# Sequence variants of a minibinder against a MerR family regulator

The target is a transcriptional regulator of the MerR family.

Target sequence: MAMTTPTITRYTIGEASRRSGFSMDTLRYYEKIGLLVDVDRSSTGHRCFTDEDLGWLGTLKCLRDTGMPVADMLAFAELTRAGDHTIPQRVALLESHHARVSEHIADLRTKHDGIAAKIAWYRGVLDG

Starting minibinder sequence: GLREALEAIADRLLQERYEEVARNPGNGSTIKNHVLEVGDVIYDELRSVYEARGLSDDDEFEDMFDAVMPPRVARFKRRLAAL

Every structure described here is a computed model, and every binding outcome is a prediction drawn from those models rather than a measurement.

Round 1. Three swaps enter helix 2 of the starting design together: E37I, Y43F and R47K. Predicted binding is greatly reduced. In the starting design, binder E37 rests against target V70, binder Y43 lies across target D25, R28, Y29 and K32, and binder R47 touches target D25 and R28. The variant cannot be placed reliably on the target, so its new contacts are unknown, and no single swap can be blamed. The starting design remains the incumbent, the best design so far.

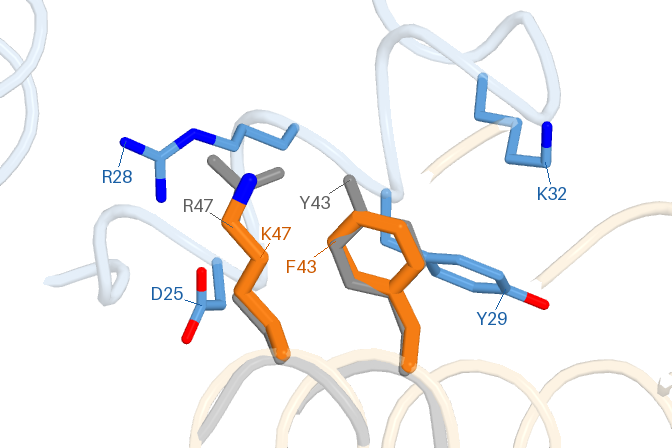
Y43F and R47K are overlaid on the earlier pose, with old side chains in gray, new ones in orange, and target D25, R28, Y29 and K32 in blue. Throughout, dashed lines are the polar contacts of just the one model drawn; the text counts only contacts that most of the models share.

Round 2. D66P, in helix 3, is predicted to be highly damaging. The aspartate forms a salt bridge, a close pairing of opposite charges, with target K32. Proline has no charge and lacks the backbone NH that a helix uses for hydrogen bonding. Either the lost pairing or a distorted helix could explain why the variant has no dependable modeled position. The incumbent stays.

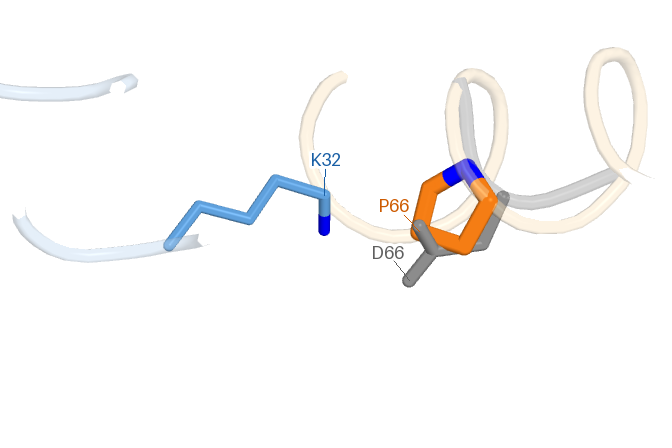
D66P is overlaid on the earlier pose beside target K32.

Round 3. D44K, in helix 2, is expected to enhance affinity. The binder's aspartate sits against target D25, putting two negative charges close together. Lysine keeps the contact with D25 and adds a hydrogen bond to target T26. Relief of the repulsion is a likely reason for the gain, perhaps helped by the new bond. D44K is carried forward in the new incumbent.

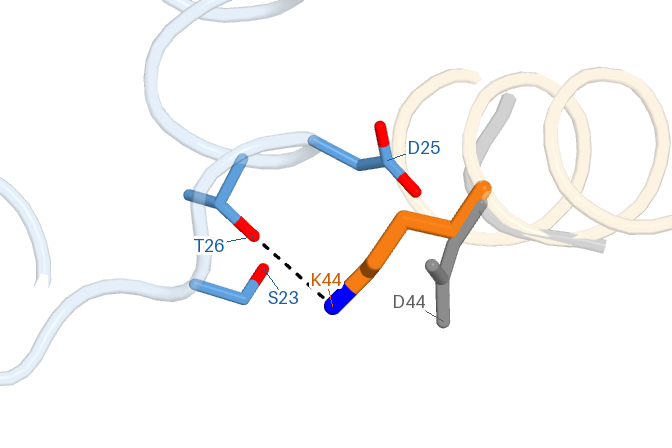
D44K is shown with target S23, D25 and T26.

Round 4. With L36M in helix 2, the design is predicted to bind much more weakly. Leucine nestles against target I33, V70 and A71, while its backbone hydrogen-bonds to target Y29. Methionine keeps all of this and also reaches target L74, so the contacts do not explain the loss. Possibly this nonpolar patch suits a compact, branched side chain better than a long, flexible one. Leucine is retained.

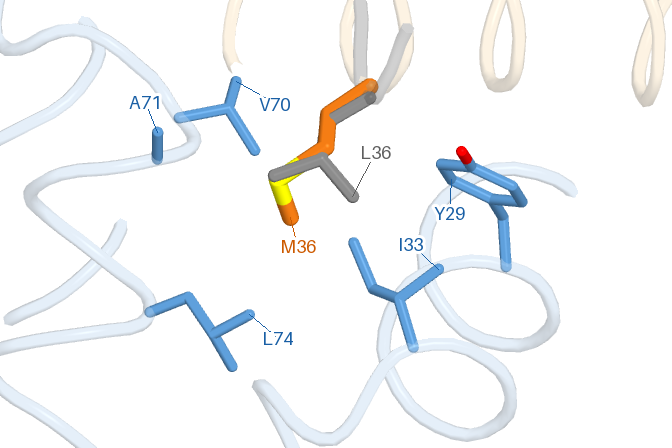
L36M is shown among target Y29, I33, V70, A71 and L74.

Round 5. Y43K and K44Q in helix 2 come with D58W in helix 3, and the set is predicted to diminish binding severely. It removes the binder's aromatic ring from target D25, R28, Y29 and K32, replaces the lysine bonded to target T26, and puts a bulky tryptophan where aspartate grazes target R47. No trustworthy complex emerges. A new positive charge near target R28 and K32 may be unfavorable, but the three effects cannot be separated. None of these swaps is kept.

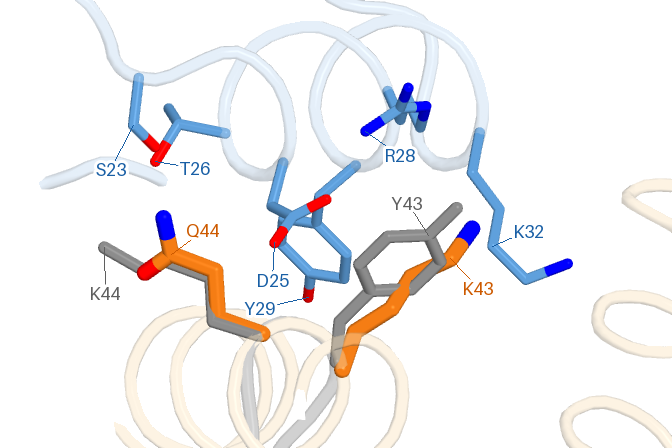
Y43K and K44Q are overlaid on the earlier pose near target S23, D25, T26, R28, Y29 and K32.

Round 6. N33M, in helix 2, is expected to reduce affinity sharply. The asparagine touches target P69 and A71 and hydrogen-bonds to the backbone of target V70 and A71. Methionine has no side-chain amide with which to make those bonds, and the variant's placement becomes uncertain. This suggests that the asparagine helps fix the binder against that stretch of backbone, and it stays in the incumbent.

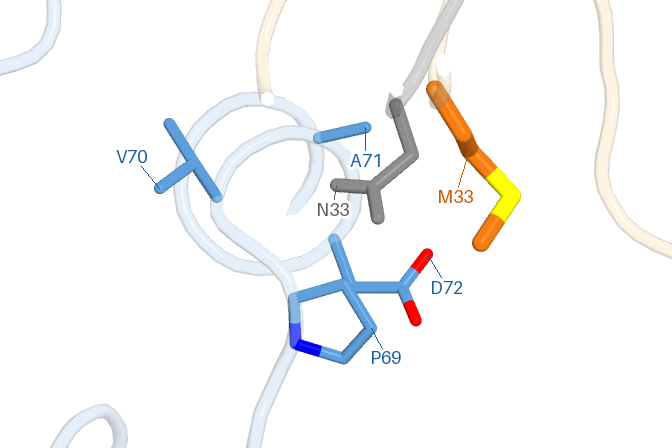
N33M is shown with target P69, V70, A71 and D72.

Round 7. K44G in helix 2 is combined with E62K and F65S in helix 3. Predicted binding falls far below the incumbent's. Before the swaps, target K32 pairs with binder E62 and leans on binder F65, while binder K44 bonds to target T26. The variant reverses the charge at 62, removes the ring at 65 and introduces glycine, which tends to loosen helices. Any of these could contribute, and there is no reliable complex to inspect. The incumbent holds.

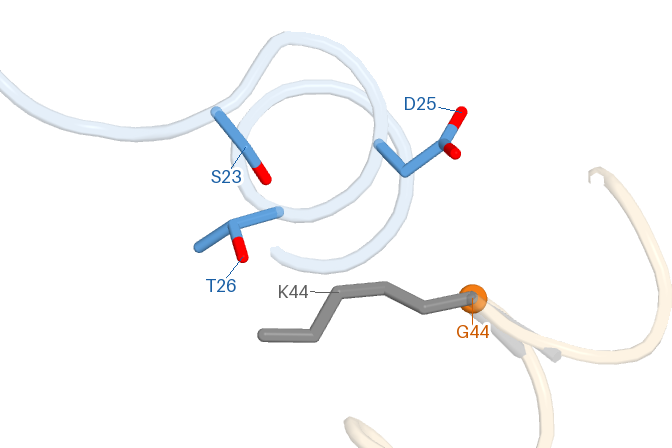
K44G is overlaid on the earlier pose beside target S23, D25 and T26.

Round 8. The single helix 2 swap Y43R is predicted to be very damaging. Tyrosine offers a broad, neutral face to target D25, R28, Y29 and K32. Arginine is also large, but it lacks the aromatic ring and would bring a positive charge between two basic target residues. Both differences plausibly count against it, although the modeling gives no convincing arrangement in which to check. Tyrosine stays.

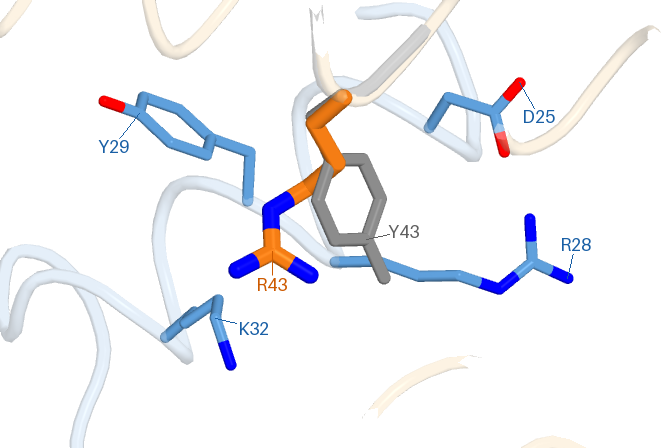
Y43R is overlaid on the earlier pose among target D25, R28, Y29 and K32.

Round 9. E37R reverses a charge on helix 2, and predicted binding drops steeply. In the incumbent, the glutamate both touches target V70 and forms a salt bridge with target R64. An arginine here would face another arginine, probably turning attraction into repulsion. The variant's own contacts cannot be assigned with confidence, and the swap is dropped.

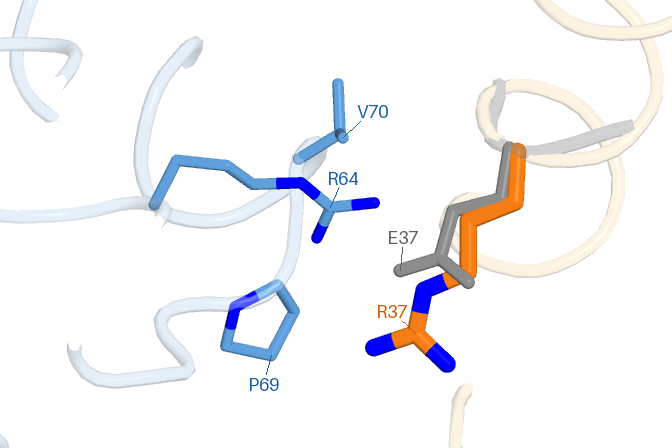
E37R is overlaid on the earlier pose near target R64, P69 and V70.

Round 10. Y43F now appears alone and is expected to reduce affinity, though less drastically than Y43R. Phenylalanine touches the same target residues as tyrosine: D25, R28, Y29 and K32. The surroundings shift, however. Binder E62 trades its salt bridge with target K32 for one with target R47, and target R28 gains a salt bridge with binder D58 while losing its packing against binder R47. The tyrosine hydroxyl therefore seems useful, perhaps in setting the local geometry, but no specific hydrogen bond accounts for its value. The incumbent is unchanged.

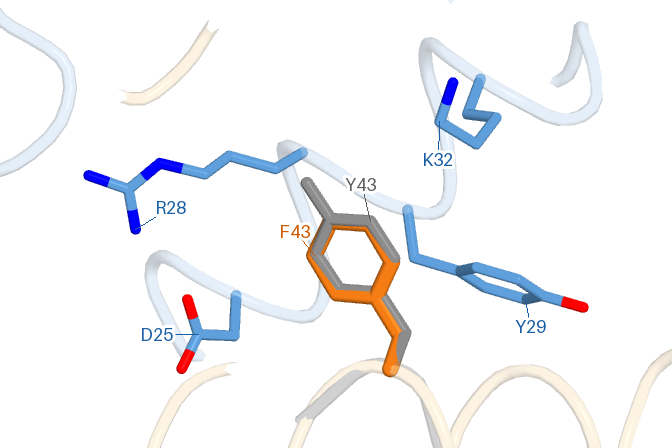
Y43F is shown with target D25, R28, Y29 and K32.

Round 11. A design carrying N33Q in helix 2 is predicted to bind far more weakly. Glutamine has the same amide that asparagine presents to the backbone of target V70 and A71, on a side chain one carbon longer. Even so, the variant finds no well-defined position on the target. Taken with N33M, this suggests that the site needs both the hydrogen-bonding group and a particular reach. Asparagine is kept.

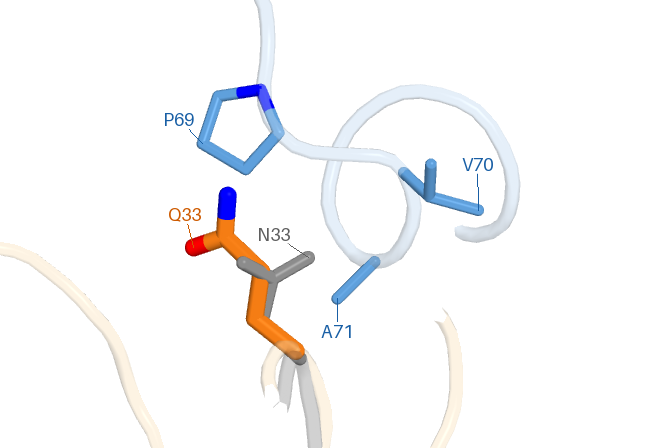
N33Q is overlaid on the earlier pose beside target P69, V70 and A71.

Round 12. D58T, in helix 3, leaves predicted binding essentially unchanged. The aspartate only brushes target R47, and threonine makes similarly faint contact with target R28 and R47. Elsewhere, binder E37 gains a hydrogen bond to the backbone of target V70, binder R47 stops resting on target R28, and binder E51 is no longer close to the like-charged target D25. These shifts may offset one another, or simply matter little. With no clear gain, D58 remains.

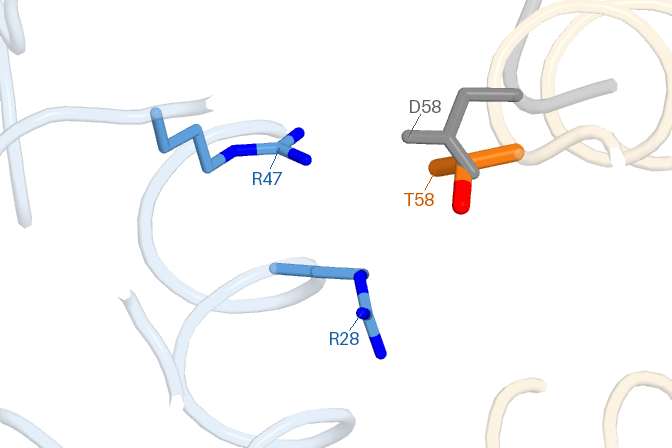
D58T is shown with target R28 and R47.

Round 13. E62D shortens an acidic side chain in helix 3 and is predicted to boost binding. Locally it looks like a loss, since glutamate's salt bridge with target K32 gives way to glancing contacts with target K32 and R47. Binder Y43 also loses touch with target D25. However, binder D58 now forms salt bridges with target R28 and R47, and binder E37 hydrogen-bonds to the backbone of target V70. The shorter side chain may let the binder settle so that other residues pair better, which is why a swap should be read across the whole interface. E62D joins D44K in the incumbent.

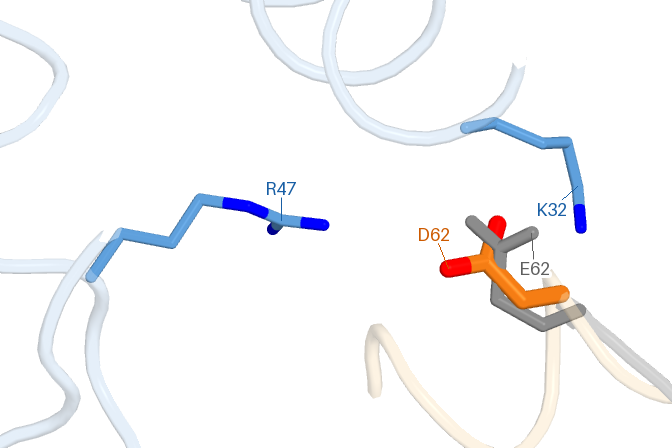
E62D is shown with target K32 and R47.

Round 14. K44Y, in helix 2, is predicted to diminish binding. Lysine lies against target D25 and T26 and hydrogen-bonds to the latter, whereas tyrosine keeps only the D25 contact. Binder Y43 regains its contact with target D25, but binder E37 loses its bond to the backbone of target V70. A bulky ring may fit this polar spot poorly and nudge the helix out of its preferred position. Lysine stays.

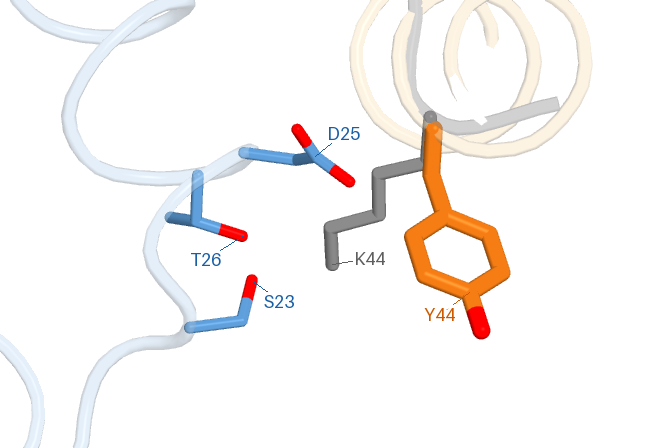
K44Y is shown with target S23, D25 and T26.

Round 15. Q15E in helix 1 accompanies D40L and R47H in helix 2, and predicted binding is improved. Binder position 15 has no persistent contact with the target before or after. At 40, aspartate touches only target Y29, while leucine covers both T26 and Y29. At 47, histidine keeps arginine's packing against target D25 and R28, adds a hydrogen bond to D25 and, being mostly neutral, avoids placing a positive charge beside R28. In addition, binder D62 forms a salt bridge with target K32, binder Y43 again meets target D25, and binder E51 is no longer near that acidic residue. Better packing and less repulsion are plausible causes, but no swap is tested alone. All three are carried forward.

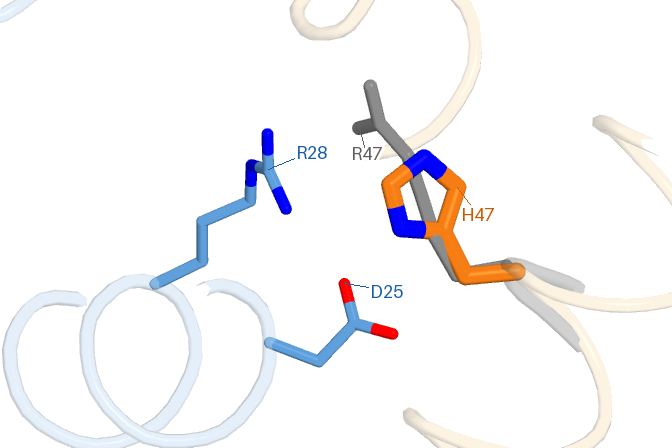
R47H is shown with target D25 and R28.

Round 16. N33D, E37D and Y43V, all in helix 2, are together expected to reduce affinity greatly. Binder D33 loses asparagine's bonds to the target backbone and only skims target A71. Binder D37 keeps none of glutamate's contacts with target R64 and V70, and binder V43 reaches only target Y29. Binder K44 and H47 also lose their hydrogen bonds to target T26 and D25, respectively. New contacts, including a bond from binder H47 to target R28, apparently fail to compensate. The loss cannot be divided among the swaps, and the incumbent stands.

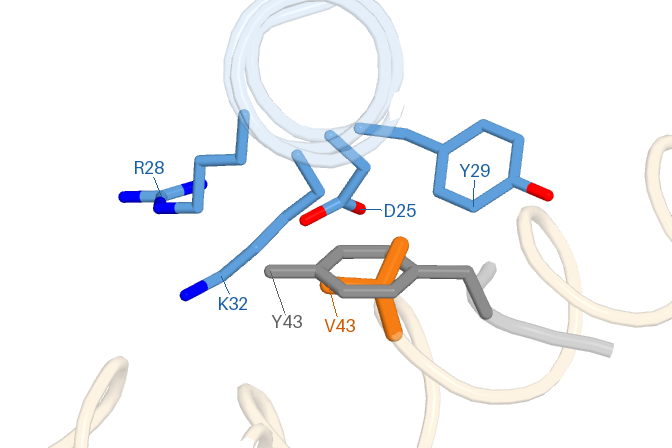
Y43V is shown with target D25, R28, Y29 and K32.

Round 17. T30S in a loop, K44S in helix 2 and P70K in helix 3 are predicted to be tolerated, with binding about level with the incumbent's. Binder position 30 goes from no lasting contact to a light touch on target A71, and binder position 70 makes no steady contact either way. Serine at 44 gives up the hydrogen bond to target T26 and just grazes target D25. Binder Y43 loses its contact with target D25, and binder D62 its salt bridge with target K32. This hints that shedding the negative charge at 44 matters more than having lysine there, although the other swaps could be masking a cost. The set is not adopted.

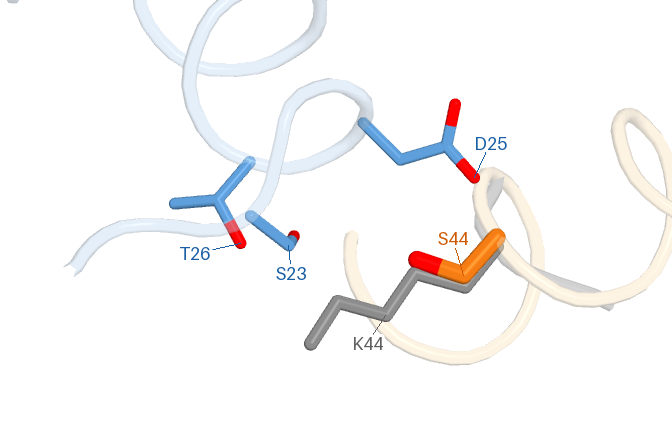
K44S is shown with target S23, D25 and T26.

The best design overall is the incumbent from round 15. It carries Q15E, D40L, D44K, R47H and E62D, has a confidently modeled interface, and is predicted to bind much more tightly than the starting design.

Final sequence: GLREALEAIADRLLEERYEEVARNPGNGSTIKNHVLEVGLVIYKELHSVYEARGLSDDDEFDDMFDAVMPPRVARFKRRLAAL

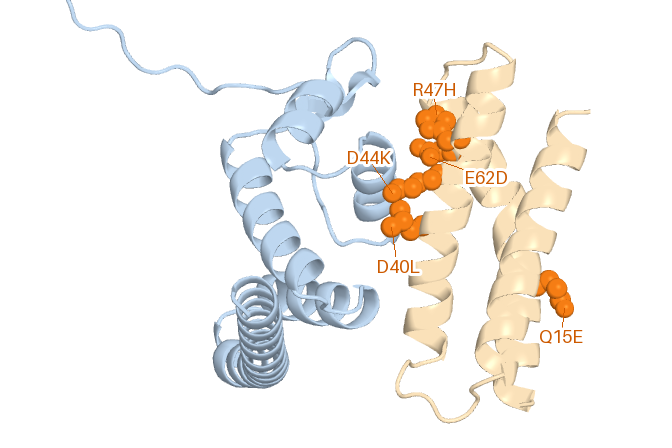
The whole final complex is shown with the target in pale blue, the binder in pale orange, and the side chains that differ from the start as orange spheres.

For this target, the predictions favor a binder whose helix 2 carries a closely fitted row of side chains. They favor asparagine at 33 for bonding to the backbone of target V70 and A71, leucine at 36 for the nonpolar patch around target I33, and glutamate at 37 for reaching target R64. At 43 they favor tyrosine, spread over target D25, R28, Y29 and K32. Even the conservative swaps N33Q, L36M and Y43F are expected to cost affinity, and arginine at 37 or 43 is predicted to be very damaging.

Around target D25, T26 and R28, the predictions favor keeping like charges apart. Binder position 44 does better with lysine than with aspartate or tyrosine, and a small polar residue may also serve. Leucine at 40 and histidine at 47 are favored as part of a combination that includes Q15E.

On helix 3, the best model places acidic side chains opposite the target's basic ones: binder D58 with target R28, binder D59 with target R41, binder D62 with target K32 and R47, and binder D66 with target K32, which also rests against binder F65. Threonine is tolerated at 58 in an earlier design, so these pairings need not be equally important. Here the predictions favor the shorter aspartate over glutamate at 62, and keeping proline out of position 66.